# Mutating a minibinder against a Nocardia NucA/NucB domain

The target is a NucA/NucB deoxyribonuclease domain-containing protein from Nocardia.

Target sequence: MFAENTPRWLMEPAVHPEAVGHVQRAQQSGLPGGAGSPLHRQASVSERNNNRRVSCPRGNAVGDARKVPGRSCDEYPFASTREGAASNPNGRPFNPECHVPDLGAATGPTGYSVCMIDNPQNLLAGGLLGVFYGRMRVIDNDAFVVLATGGTLPPAP

Starting binder, 91 residues: NLDKKIKKLKKLLKELKKEFLKQGNKVYFKALEILDDYADYVAEKGDDATKEKAIKRMLLMIKGLINYDDEDYPYDKKEAKKIYKKGKKKI

Computed backbone of the complex, before any changes:
């Protein structure tokens, strides 16, 4: 549970720079996951889905207003964490780049952020997070830290 | 030989891209193109330590991608996993 024993997921800006950029901005705005304020794995599929319903609504006017061709909804803290949106339902955007017109600016340690990022990059980041959990044996409720440097938000649509 | 391993990795990426194109899954195809471009970059610019590290990380990225459960872009995982396992053994 301490920094020297807590697994660290080093995000890969060379392949999914927009996912990295979103996490960078989210942590800079005060959200947890950096050193000193780890995230905790949520291994329940139903709770992950609850987080995504809050952060990334679909099939309604809110989801439609966010759409940008070739992009998909990225959330932070990740839906696979206990710090996800269902437990912390105040969202924040990083507009205009992230294109989330329904959310107002916010800072601080509670809440979540959303960014509409390049869809292929979103898939690569999600896949790598899953690999990280397996290789580092991050099971339910285990703490982990996310290191995000060198990323960039998507271009403003 | 690291350059030979990178060539085999690119062959694996090519086979996976063909499979996702066959399935009509353009998003996964484009994700594999990102990895293919990264492999080219590493082959051209990387020293041996960088190449070795990138090969290992790219295999993990491919594994993560083909096992990712995306509700928006579902695909038939069976064939992609077969291609991955076969290609990984050669690397």
């Amino acid at each position: 549970m301490f920094a020297e024993n807590t697994p660290r997921w080093l995000m890969e800006p060379a392949v999914h720079p927009e996912a990295v950029g979103h996490v960078q901005r989210a942590q800079q705005s005060g959200l947890p996951g950096g050193a000193g304020s780890p995230l905790h794995r949520q291994a329940s599929v139903s709770e992950r889905n609850n987080n995504r319903r809050v952060s990334c609504p679909r099939g309604n006017a809110v989801g439609d207003a966010r759409k940008v061709p070739g992009r998909s909804c990225d959330e932070y803290p990740f839906a696979s964490t206990r710090e996800g949106a269902a437990s912390n339902p105040n969202g924040r955007p990083f507009n205009p780049e992230c294109h989330v017109p329904d959310l107002g600016a916010a800072t601080g340690p509670t809440g979540y952020s959303v960014c509409m990022i390049d869809n292929p990059q979103n898939l690569l980041a999600g896949g790598l997070l899953g690999v990280f959990y397996g290789r580092m044996r991050v099971i339910d409720n285990d703490a982990f830290v996310v290191l995000a440097t060198g990323g960039t938000l998507p271009p403003a649509p | 030989n690291l350059d030979k391993k990178i060539k085999k990795l690119k062959k694996l990426l090519k086979e996976l891209k063909k499979e996702f194109l066959k399935q009509g899954n353009k998003v996964y195809f484009k994700a594999l193109e990102i990895l293919d471009d990264y492999a080219d970059y590493v082959a051209e610019k990387g020293d041996d330590a960088t190449k070795e590290k990138a090969i290992k990380r790219m295999l993990l990225m491919i594994k993560g991608l083909i096992n990712y459960d995306d509700e928006d872009y579902p695909y038939d995982k069976k064939e992609a996993k077969k291609i991955y396992k076969k290609g990984k053994k050669k690397i």

All structures and binding outcomes here are computational predictions, not measurements.

## The binder's acidic loop

Round 1. Binder loop residue Glu71 forms a salt bridge with target Arg58. What is the predicted net effect of p.Glu71Asp on binding, relative to the parent sequence (the best design so far)?

Result: No net effect is predicted, so the parent sequence stays. Aspartate keeps the charge but is shorter and makes no lasting target contact, suggesting that this bridge contributes little.

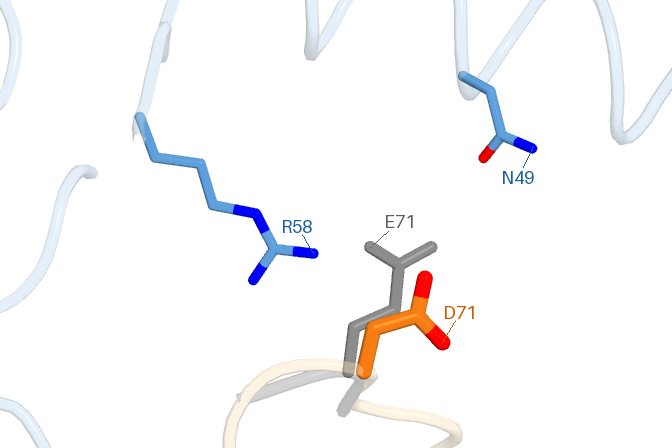
The p.Glu71Asp site, with the old side chain gray, the new one orange, and target Asn49 and Arg58 blue. Here and below, any dashes link polar atoms that lie close in one sampled model; some don't hold up in repeat predictions, and the text doesn't count them.

Round 2. The binder's neighboring Asp72 also pairs with target Arg58. In which direction does predicted affinity move with p.Asp72Glu?

Result: It stays about level, and the mutation is not kept. The longer glutamate only grazes Arg58. This exposed charge pair may be worth little, or Glu71 may compensate.

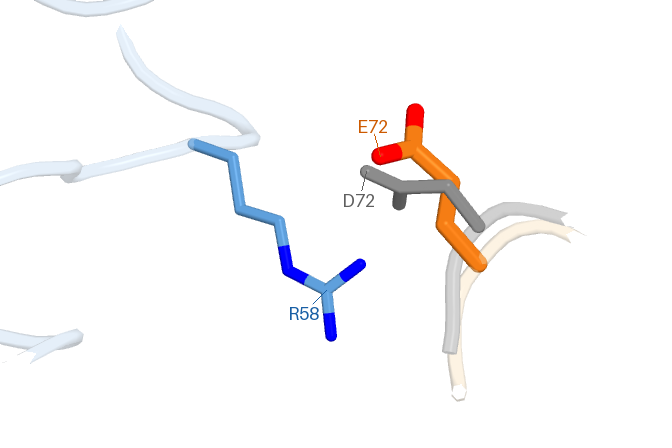
The p.Asp72Glu site with target Arg58.

## Helix 2 and its surroundings

Round 3. Leu35, in binder helix 2, rests against target Val15 and Leu124. Might the p.Leu35Tyr variant be expected to bind more poorly?

Result: Yes, much poorer binding is expected, and the mutation is dropped. No reliable binding arrangement emerges. Tyrosine's large ring and polar hydroxyl probably fit badly against these two aliphatic side chains.

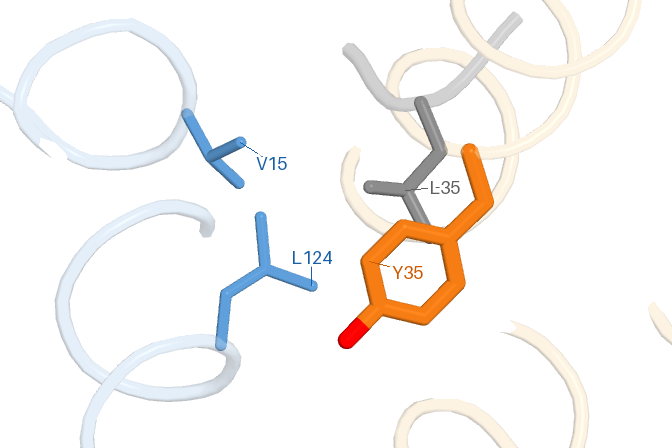
The p.Leu35Tyr site with target Val15 and Leu124.

Round 4. In binder helix 2, Val27 touches target Asn119, Pro120 and Leu123, while Tyr38 touches Ala14 and Val15. Binder Asp72 pairs with target Arg58. Does p.Val27Lys/p.Tyr38Phe/p.Asp72Ala reduce predicted affinity?

Result: Yes, sharply, and the parent sequence stays. The variant cannot be placed on the target with confidence. A long, charged lysine may suit this uncharged patch poorly, and alanine cannot pair with Arg58, but the round does not separate the three changes.

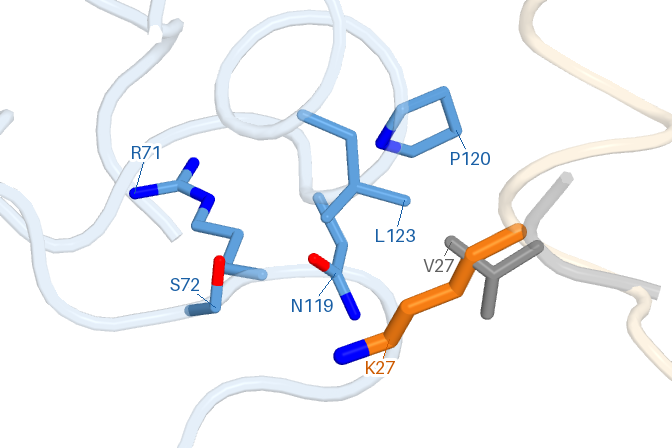
The p.Val27Lys site, with the variant overlaid on the parent's pose, near target Arg71, Ser72, Asn119, Pro120 and Leu123.

Round 5. Ile34, in binder helix 2, lies against target Val15 and Leu124. What is p.Ile34Val predicted to do to binding?

Result: It weakens predicted binding and is discarded. Valine reaches both residues, but binder Val27 loses touch with target Pro120. With one carbon fewer, valine probably fills this hydrophobic space less snugly.

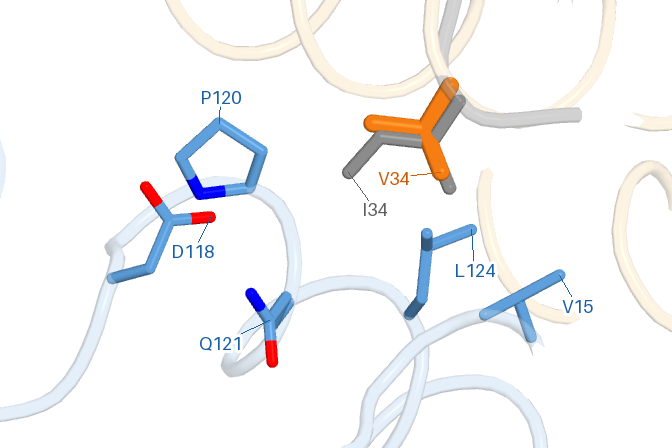
The p.Ile34Val site with target Val15, Asp118, Pro120, Gln121 and Leu124.

Round 6. Binder Val27 meets target Asn119, Pro120 and Leu123, where a target helix begins. What net effect on binding is predicted for p.Val27Asn?

Result: A net gain is predicted, and this variant becomes the parent sequence. Asn27 touches only Asn119, while binder Arg57 adds close packing to its salt bridge with target Glu12. A small, neutral amide may suit the polar Asn119 better than valine does, although no hydrogen bond appears.

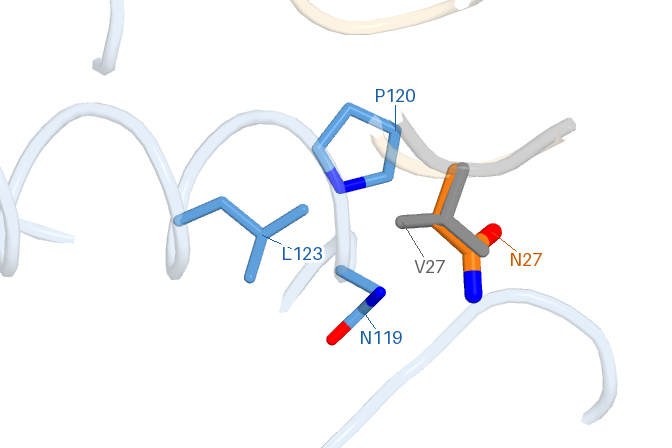
The p.Val27Asn site with target Asn119, Pro120 and Leu123.

## Helix 3 and the flanking contacts

Round 7. Binder Ile34 now contacts target Val15, Pro120 and Leu124. In binder helix 3, Arg57 pairs with target Glu12, and Leu60 leans on Val131 and Arg135. Which way does predicted affinity move with p.Ile34Ala/p.Arg57Lys/p.Leu60Phe?

Result: Steeply downward, so none is kept. Ala34 has no stable target contact, Lys57 merely brushes Glu12 and Leu128, and Phe60 retains leucine's partners. Lost hydrophobic bulk at 34 would agree with round 5, but the missing salt bridge could matter too.

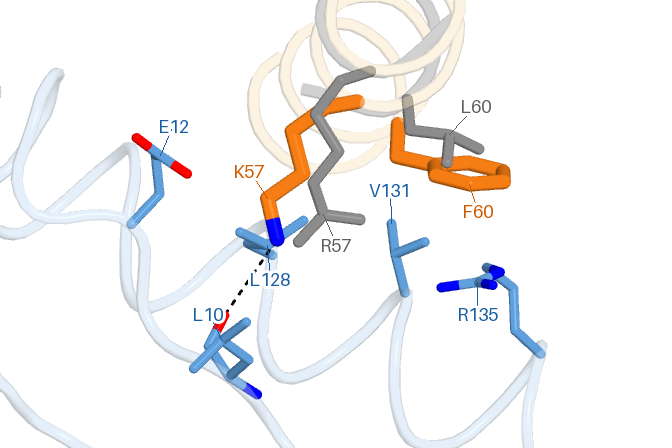
The p.Leu60Phe and p.Arg57Lys sites with target Leu10, Glu12, Leu128, Val131 and Arg135.

Round 8. Binder Leu60 lies against target Val131 and Arg135. Might p.Leu60Asp be expected to impair binding?

Result: No, binding should be similar, and the parent sequence stays. Asp60 still touches Val131 and forms a salt bridge with Arg135. The new charge pair plausibly offsets the loss of hydrophobic surface.

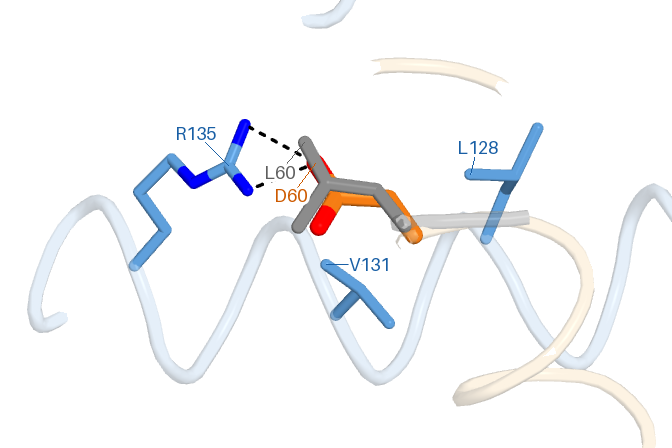
The p.Leu60Asp site with target Leu128, Val131 and Arg135.

Round 9. Tyr38, in binder helix 2, covers target Ala14 and Val15. Does p.Tyr38Phe lower predicted affinity?

Result: No, predicted affinity is about the same, and the mutation is set aside. Phe38 covers the same residues, though binder Arg57 loses its extra packing against target Glu12. The hydroxyl seems dispensable, which also makes this mutation an unlikely sole cause of the loss in round 4.

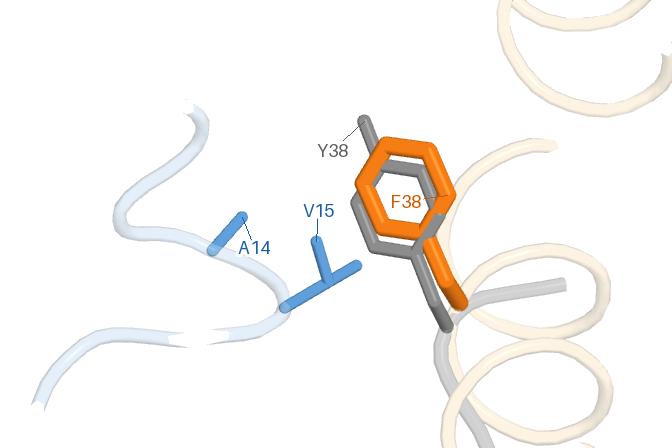
The p.Tyr38Phe site with target Ala14 and Val15.

Round 10. Binder Arg57 and Glu71 form salt bridges with target Glu12 and Arg58, respectively, and binder loop residue Asp70 touches target Leu123. What does p.Arg57Gln/p.Asp70Asn/p.Glu71Lys do to modelled binding?

Result: It greatly weakens modelled binding and is rejected. The binder shifts on the target. Gln57 hydrogen-bonds to Glu12, Asn70 still meets Leu123, and Lys71 finds no steady partner. Losing both bridges while making the loop more positive near Arg58 is a plausible cause, though no mutation is isolated.

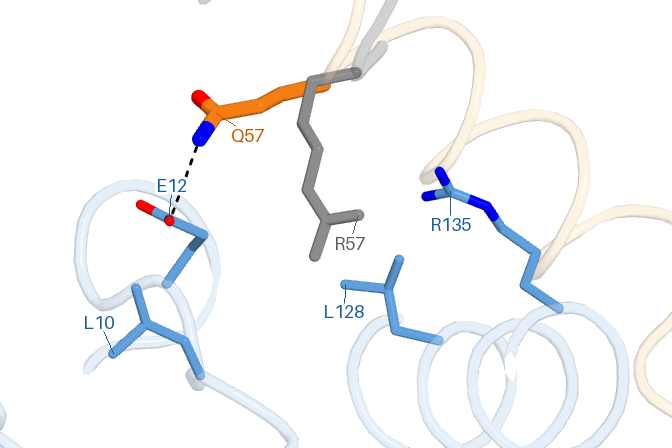
The p.Arg57Gln site with target Leu10, Glu12, Leu128 and Arg135.

## Contacts along the target helix and positions beyond it

Round 11. Binder loop residue Tyr68 lies over target Leu123, Gly126 and Gly127. What is the predicted net effect of p.Tyr68Phe?

Result: Essentially no change in binding is predicted, so the parent sequence stays. Phe68 keeps these contacts, while binder Arg57 packs less closely against target Glu12. The glycines leave a flat patch on the helix that either ring can probably cover.

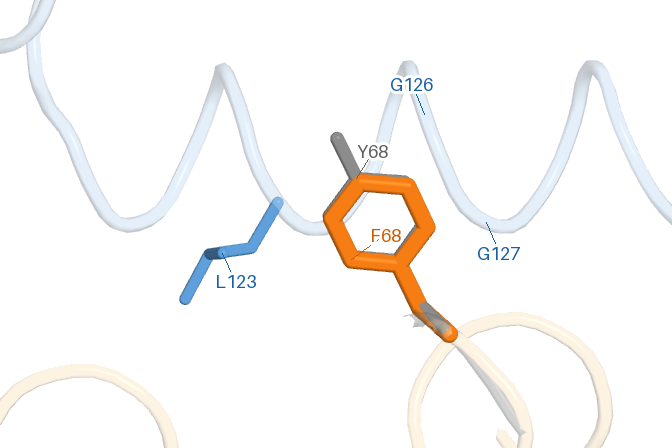
The p.Tyr68Phe site with target Leu123, Gly126 and Gly127.

Round 12. Ala31, in binder helix 2, sits against target Pro120 and Leu124. In which direction does p.Ala31Leu move predicted affinity?

Result: Far downward, and the mutation is dropped. The model finds no convincing complex. Alanine's methyl group probably lets the two helices approach closely, whereas leucine would wedge them apart.

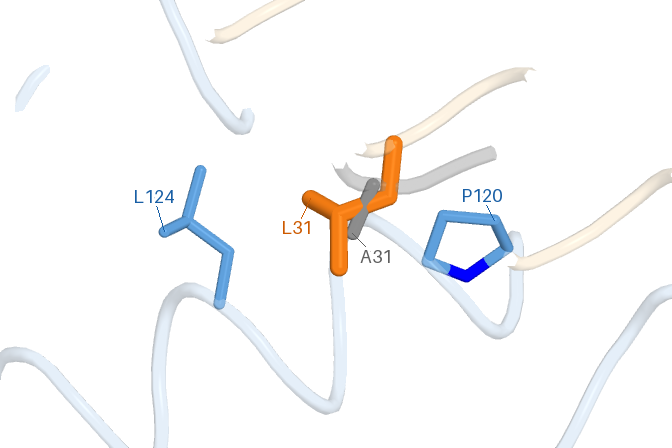
The p.Ala31Leu site with target Pro120 and Leu124.

Round 13. Binder Tyr38 covers target Ala14 and Val15, and binder Tyr68 covers Leu123, Gly126 and Gly127. Asp76, in binder helix 4, has no regular target contact. Might p.Tyr38Phe/p.Tyr68Phe/p.Asp76Val be expected to bind more poorly?

Result: No, it should bind better, and all three mutations enter the parent sequence. Both rings keep their partners, and Val76 does not engage the target either, so the contacts do not explain the gain. Each phenylalanine was neutral alone, which points to Val76 or a combined effect, but p.Asp76Val is not tested separately.

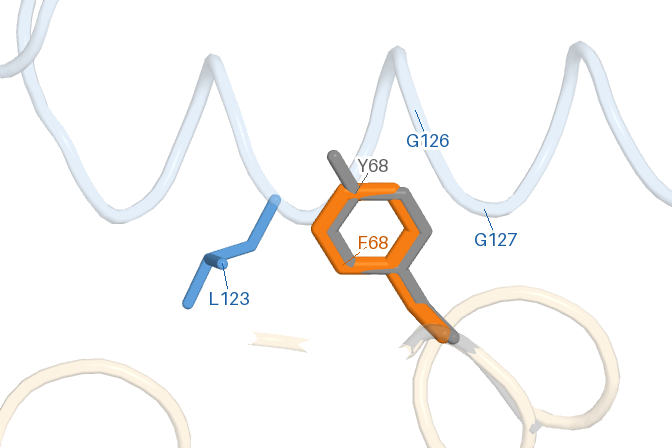
The p.Tyr68Phe site in the triple variant, with target Leu123, Gly126 and Gly127.

Round 14. Lys63, in binder helix 3, makes no sustained contact with the target. Does p.Lys63Leu reduce predicted affinity?

Result: Yes, severely, and the parent sequence stays. The binder's placement becomes uncertain. No direct contact accounts for this; replacing a charged residue with a hydrophobic one may disturb the binder's own helical packing.

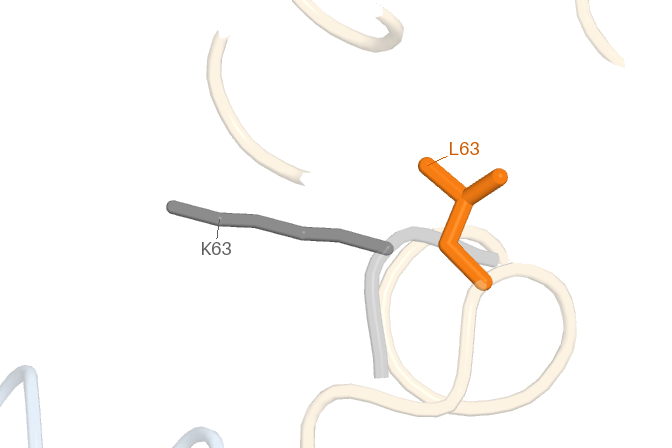
The p.Lys63Leu site, with the variant overlaid on the parent's pose and no target residue close enough to draw.

Round 15. In binder helix 2, Tyr28 touches target Leu123, and Ala31 touches Pro120 and Leu124. Met61, in binder helix 3, spans target Glu12, Val15 and Leu128. What is p.Tyr28Phe/p.Ala31Val/p.Met61Ala predicted to do to binding?

Result: It weakens predicted binding drastically and is discarded. No dependable bound structure is found. Valine may crowd position 31, as leucine appeared to, while alanine may leave a hollow at 61. The individual effects, including that of Phe28, remain unresolved.

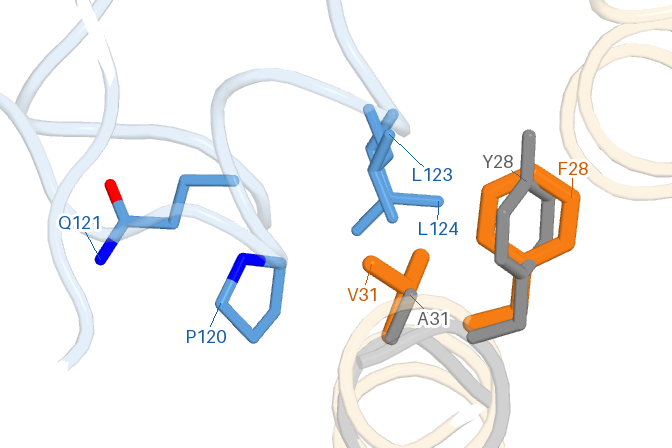
The p.Ala31Val and p.Tyr28Phe sites, with the variant overlaid on the parent's pose, near target Pro120, Gln121, Leu123 and Leu124.

Round 16. Glu79, in binder helix 4, has no persistent target partner. What net effect on binding is predicted for p.Glu79Ala?

Result: A large net loss is predicted, so the mutation is not kept. Ala79 also makes no steady contact, and binder Asp69 gains a salt bridge with target Arg48. The contacts leave the loss unexplained; Glu79 may help hold the binder in shape.

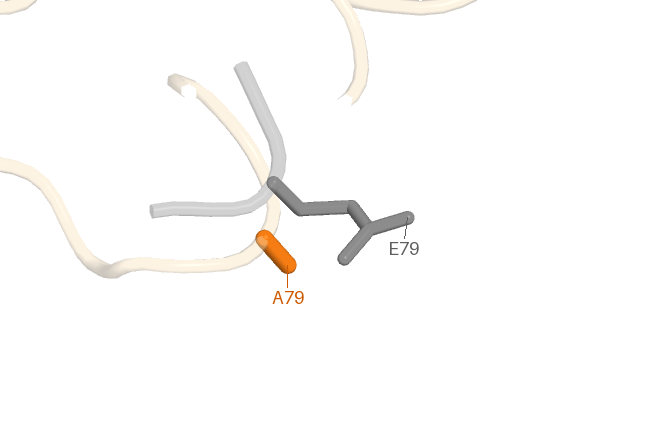
The p.Glu79Ala site, with no target residue close enough to draw.

Round 17. Binder Ala31 meets target Pro120 and Leu124, binder Leu60 meets Val131 and Arg135, and binder Met61 meets Glu12, Val15 and Leu128. Which way does predicted affinity move with p.Ala31Val/p.Leu60Asp/p.Met61Ala?

Result: Strongly downward, and the parent sequence stays. Val31 additionally touches Leu123, Asp60 pairs with Arg135, and Ala61 retains only Leu128. Binder Asn27 loses target Asn119, binder Leu65 loses target Leu123 and Leu124, and binder Lys56 approaches the like-charged target Arg135. Since Asp60 was tolerated in round 8, the likelier causes are crowding at 31, a cavity at 61, or both.

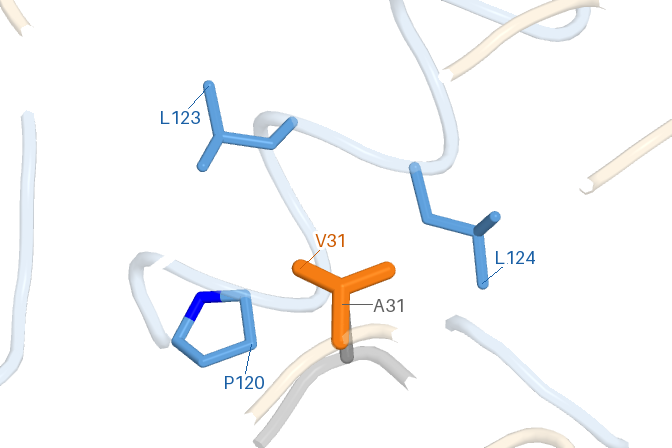
The p.Ala31Val site with target Pro120, Leu123 and Leu124.

## What the target wants from a binder

The best design comes from round 13 and carries p.Val27Asn/p.Tyr38Phe/p.Tyr68Phe/p.Asp76Val. It is predicted to bind far better than the starting binder, with a confidently modelled interface.

Best binder sequence: NLDKKIKKLKKLLKELKKEFLKQGNKNYFKALEILDDFADYVAEKGDDATKEKAIKRMLLMIKGLINFDDEDYPYVKKEAKKIYKKGKKKI

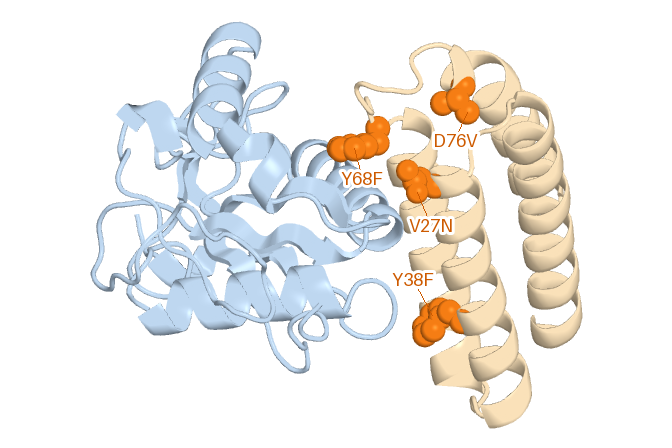
The whole complex, with the target pale blue, the binder pale orange, and side chains that differ from the start as orange spheres.

The predictions favor a closely fitted hydrophobic core over target Val15, Pro120, Leu123, Leu124 and Leu128. On the binder, that means a small Ala31, aliphatic Ile34 and Leu35, and probably a long Met61, supported by Tyr28 and Leu65. Aromatic rings at binder positions 38 and 68 cover the target's Ala14–Val15 loop and glycine patch, and need no hydroxyl.

At the rim, the predictions favor binder Asn27 beside target Asn119. Binder Arg57 opposite target Glu12 and an acidic loop near target Arg58 appear worth keeping, though either loop acid can change length. Binder position 60 accepts leucine or aspartate beside target Arg135.

The changes to avoid are added bulk at binder positions 31 or 35, trimming 34 and probably 61, and removing several charge pairs together. The predictions also favor retaining binder Lys63 and Glu79, even though neither steadily touches the target.